Q: A phenylalanine sits amid a largely nonpolar helical surface on the target, an alphaproteobacterial anaerobic regulatory protein of the CRP/FNR family of transcriptional regulators.

The target sequence is MSAPSRSPDLRAALAAAAPDWPDALREVVAANGSLLRRTDGQRMFSPGDACQGFVVMLSGVVRVEHMGATGRSVVLYRVGPGDTCVMTTSCLVTGGAYRAWGYAEGDIEALALSPATFQRLLAENEPFRSMALGVFATRIRELVEVIDELLLHRVDLRLAAWLAEAGPEVAATHQAIAGELGTAREVVSRILKEFERRGWIALARGAVAVRDAAALRGFAAQR

The starting minibinder is SNRQFKEIGKDVDRKVELIKKKGPSEEDFKRLKEKQKRFHENYTFKNLAEWFLLLFELYVKYE

How do they meet?

A: That phenylalanine, target F136, touches F45, L48 and A49 on binder helix 3, while binder helix 1 runs along the target from L133 to L152. All structures and binding outcomes here are computed predictions, not measurements.

Q: Each step changes the best binder so far, called the reference. Does K22->L improve complementarity with the target?

A: Yes, predicted binding improves, and this becomes the reference. On helix 1, K22 forms a salt bridge with target D148 and touches L152. Leucine instead rests against target L151, suggesting that nonpolar packing suits this spot. Binder W51 also reaches target I140.

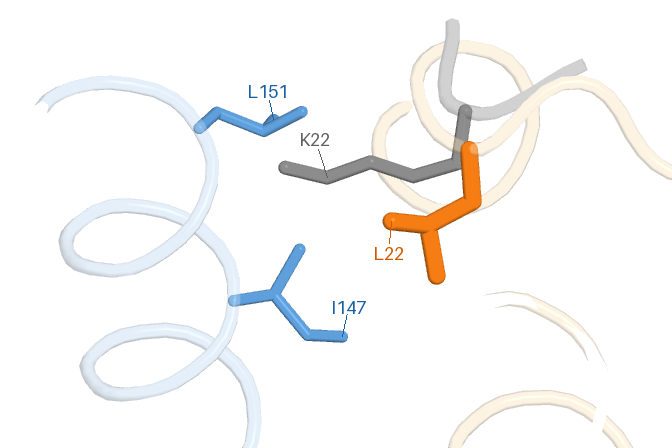
K22->L beside target I147 and L151, with the old binder overlaid on the new pose, old side chain gray, new orange and target residues blue. The close-ups each come from a single predicted structure, whose polar contacts are dashed; the text follows the consensus of the predictions, so the two can differ.

Q: In the model, does F52->I + V60->F tighten or loosen the complex?

A: It loosens it greatly. On helix 3, isoleucine loses F52's contacts with target V86, F136 and R139, keeping I140 and adding L143 and V144. Binder F60 extends beyond target H66 and G68 to V74 and L150. The pose shifts, and either change could be responsible.

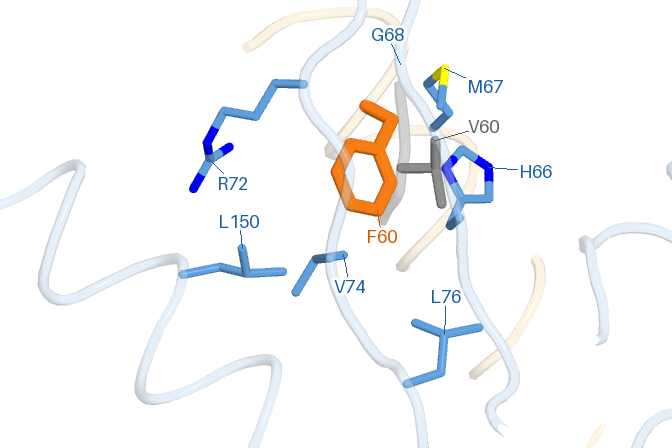
V60->F among target H66, G68, V74 and L150.

Q: Should F5->M be considered a gain-of-binding variant?

A: No, it is predicted to lose binding. Both side chains reach target L133 from helix 1, so that contact explains little. Elsewhere, binder Q4 loses a hydrogen bond to target S130, though other contacts form.

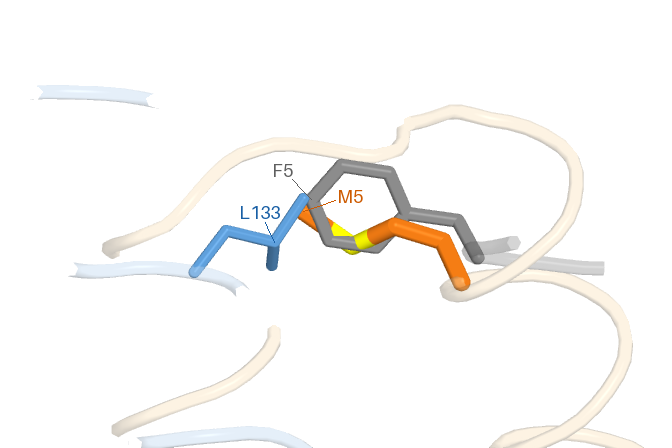
F5->M beside target L133, with the old binder overlaid on the new pose.

Q: Would D11->Y make a stronger or weaker binder?

A: Stronger, by prediction, and it is kept. This helix 1 position trades a salt bridge with target R141 for packing against I140, R141 and V144. Covering those nonpolar side chains and the arginine's carbon stem seems worth more than pairing charges.

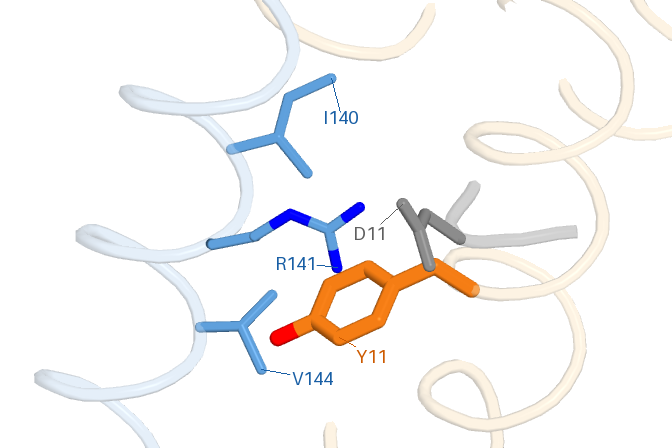
D11->Y with target I140, R141 and V144.

Q: How does K15->A compare with the reference?

A: It is expected to outperform it by far, and is carried forward. Lysine lies against target V144, whereas alanine only grazes I140 and V144. Its helix 1 neighbours R14 and L18 now reach target V144, and R14 pairs with target D148. Removing a long side chain may let the helix settle better.

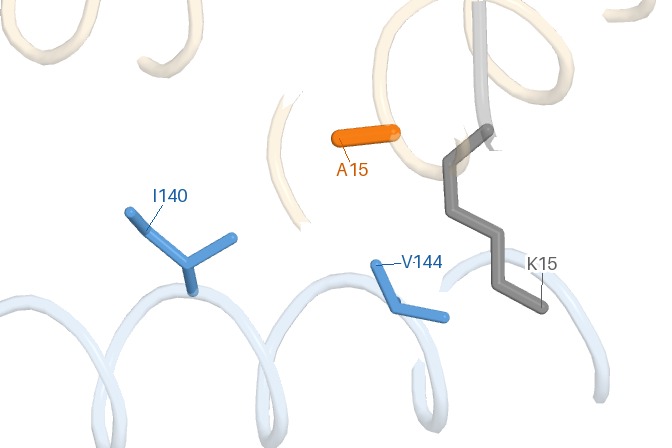
K15->A facing target I140 and V144.

Q: Good or bad for binding: A15->V + L18->M?

A: Very bad, the model says. Valine makes only glancing contact, and methionine keeps leucine's target partners, V144, I147, D148 and L151. Binder R14 loses its salt bridge. Crowding at position 15 is plausible, but the two changes are not separated.

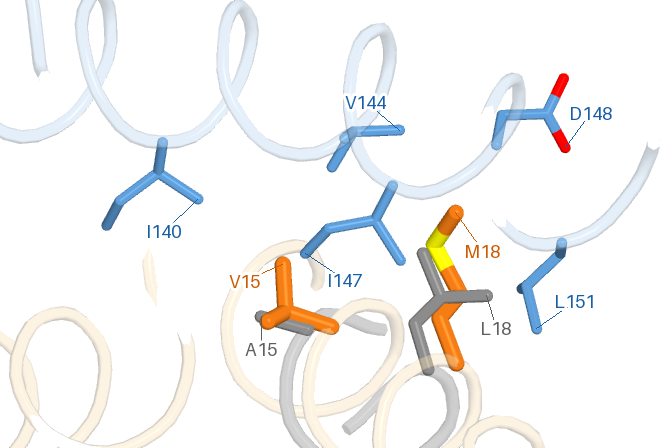
A15->V + L18->M near target I140, V144, I147, D148 and L151.

Q: Does L18->V + E63->R improve the fit at the interface?

A: Yes, modelled binding improves, and both are kept. Binder V18 retains only target I147. At the binder's tail, glutamate scarcely meets the target, while arginine leans on target V74 and makes a backbone hydrogen bond with R154. Removing negative charge near target R154 and R223 may help, though neither change can be credited alone.

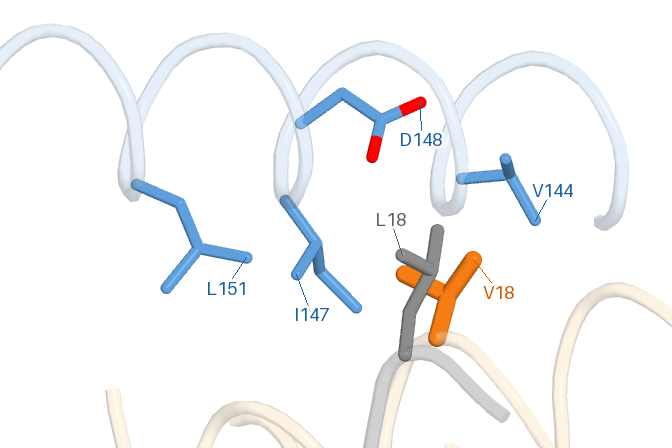
L18->V with target V144, I147, D148 and L151.

Q: Is the modelled complex tighter or looser with A49->D + V60->I?

A: Much looser. On helix 3, A49 nestles against target S90 and F136. Aspartate adds a hydrogen bond to target S90 and touches T94, but burying its charge is probably costly. Binder position 60 also switches from target H66 to G68, so the cause is uncertain.

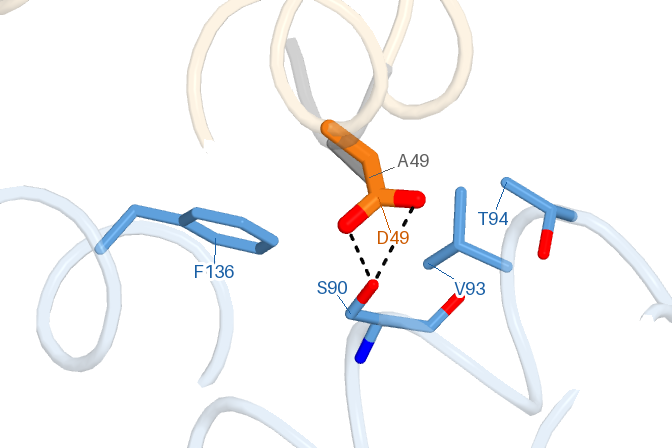
A49->D among target S90, V93, T94 and F136.

Q: Does Q4->M count as a gain of binding?

A: No, it is predicted to be neutral. Early in helix 1, methionine preserves glutamine's packing against target S130 and L133 but gives up the hydrogen bonds to S130, which therefore look dispensable. Binder Q4 stays.

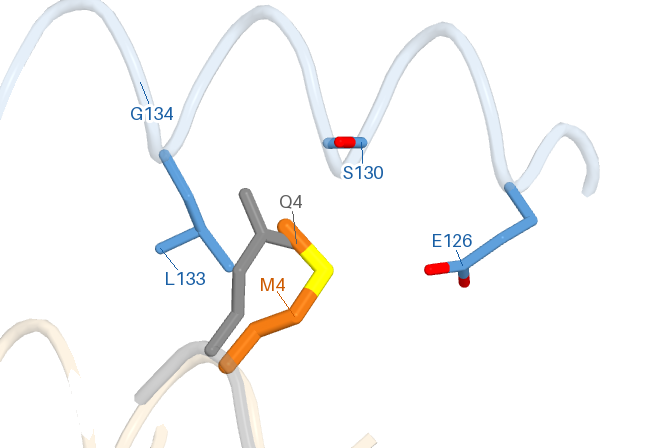
Q4->M near target E126, S130, L133 and G134.

Q: With S1->Q, would you call the binder stronger or weaker?

A: Neither; computed binding is comparable, and serine stays. At the binder's tip, serine just brushes target E126 and L133, and glutamine finds no lasting partner.

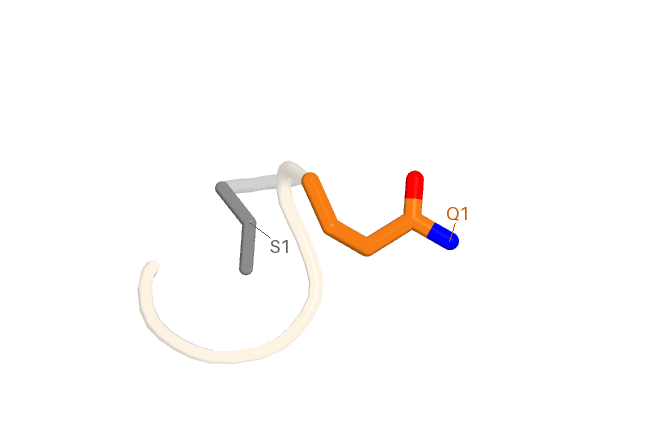
S1->Q, with no target residue close enough to draw.

Q: How does R14->K + Y59->F fare against the reference?

A: It probably matches it in predicted binding, so neither is adopted. Binder K14 keeps target V144 but lacks the salt bridge to D148. On helix 3, F59 loses target L76 while retaining L143, V146 and I147. The remaining nonpolar contacts may suffice.

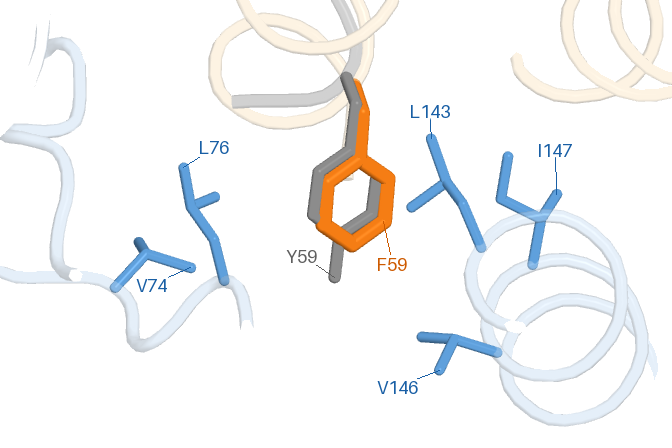
Y59->F among target L76, L143, V146 and I147.

Q: Is Y11->I good or bad for binding?

A: Neither, in the prediction, and tyrosine stays. Isoleucine covers target A137 and I140, as tyrosine now does, and adds R141. The position seems to need nonpolar bulk, with or without a ring.

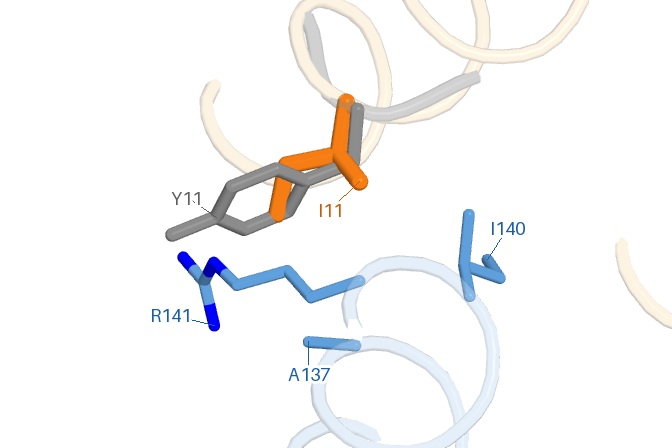
Y11->I with target A137, I140 and R141.

Q: Does A49->L make the surfaces more complementary?

A: No, predicted binding worsens sharply. Leucine adds target T89 and V93 to alanine's S90 and F136, while binder F45 loses target R129 and binder Q4 loses a hydrogen bond. The space probably suits only a small side chain, which would also fit the aspartate result.

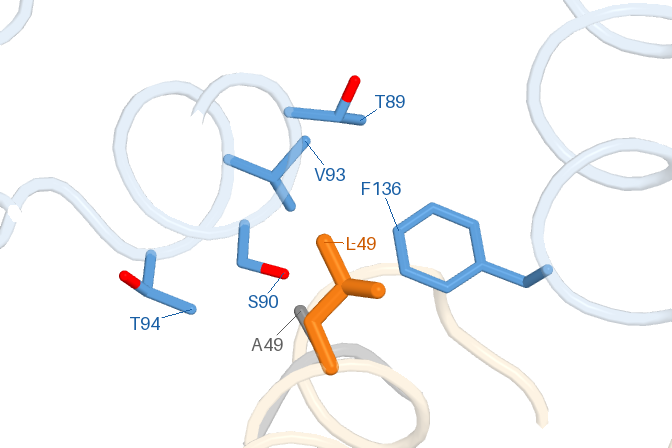
A49->L among target T89, S90, V93 and F136.

Q: Does A15->Y tighten or loosen the computed complex?

A: It loosens it greatly. Tyrosine presses against target I140, R141 and V144, where alanine makes hardly any contact. As with lysine and possibly valine, the extra bulk may keep helix 1 from seating well.

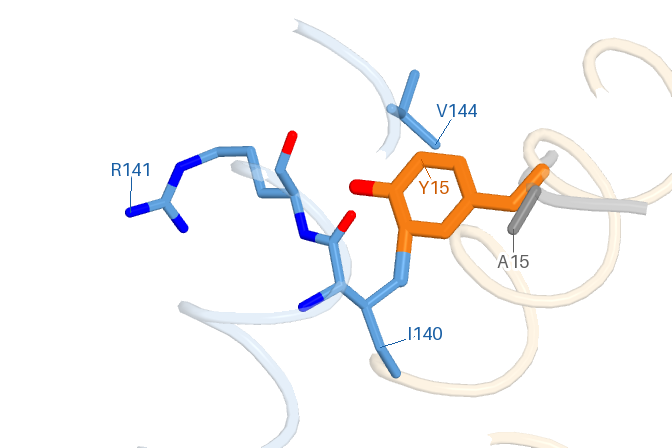
A15->Y facing target I140, R141 and V144.

Q: On the present reference, is F5->M a gain-of-binding variant?

A: No, the predicted effect is neutral, and phenylalanine stays. Both residues again touch target L133. The earlier penalty is absent, so the effect appears to depend on the rest of the binder, although this contact does not show why.

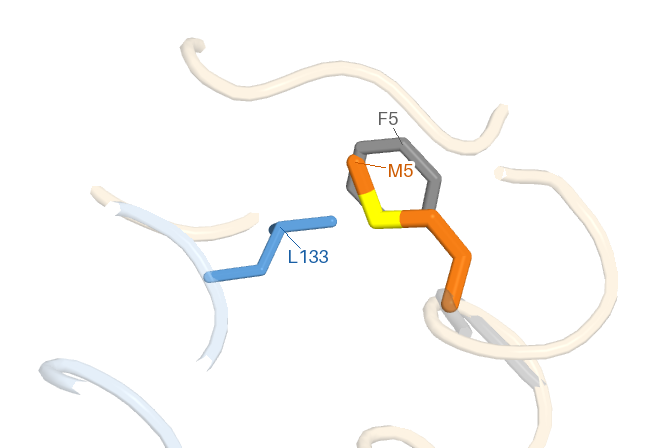
F5->M beside target L133.

Q: Would R63->K leave the binder stronger or weaker?

A: Neither; expected binding is much as before, and arginine stays. Lysine preserves both the contact with target V74 and the backbone hydrogen bond with R154, so either long, positive side chain seems to serve.

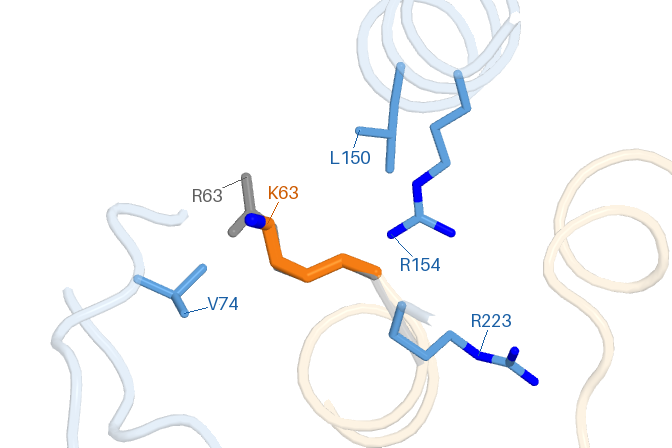
R63->K near target V74, L150, R154 and R223.

Q: Which design ranks best overall?

A: The one carrying D11->Y + K15->A + L18->V + K22->L + E63->R. Its predicted binding is far better than that of the start, and its interface is modelled with confidence.

Its sequence is SNRQFKEIGKYVDRAVEVIKKLGPSEEDFKRLKEKQKRFHENYTFKNLAEWFLLLFELYVKYR

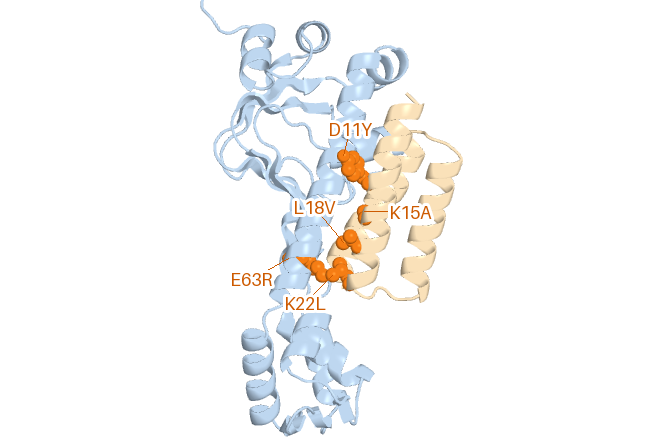
The whole final complex, with the target pale blue, the binder pale orange and side chains that differ from the start as orange spheres.

Q: What does this target want from a binder?

A: The predictions favor two helices presenting a mostly nonpolar face. On binder helix 3, F45 and F52 flank target F136, while F56 and Y59 meet target L76 and L143. On helix 1, they favor tyrosine or isoleucine at 11, over target A137 and I140, and leucine at 22, against target I147 and L151. Valine at binder position 18 works alongside arginine or lysine at 63.

They also favor keeping binder positions 15 and 49 as small as alanine, since every variant with something larger at either ranks far lower, even when it touches more of the target. Replacing binder F52 while enlarging V60 is also best avoided. Individual salt bridges and hydrogen bonds along helix 1 appear to matter less than nonpolar side chains sized to the space available.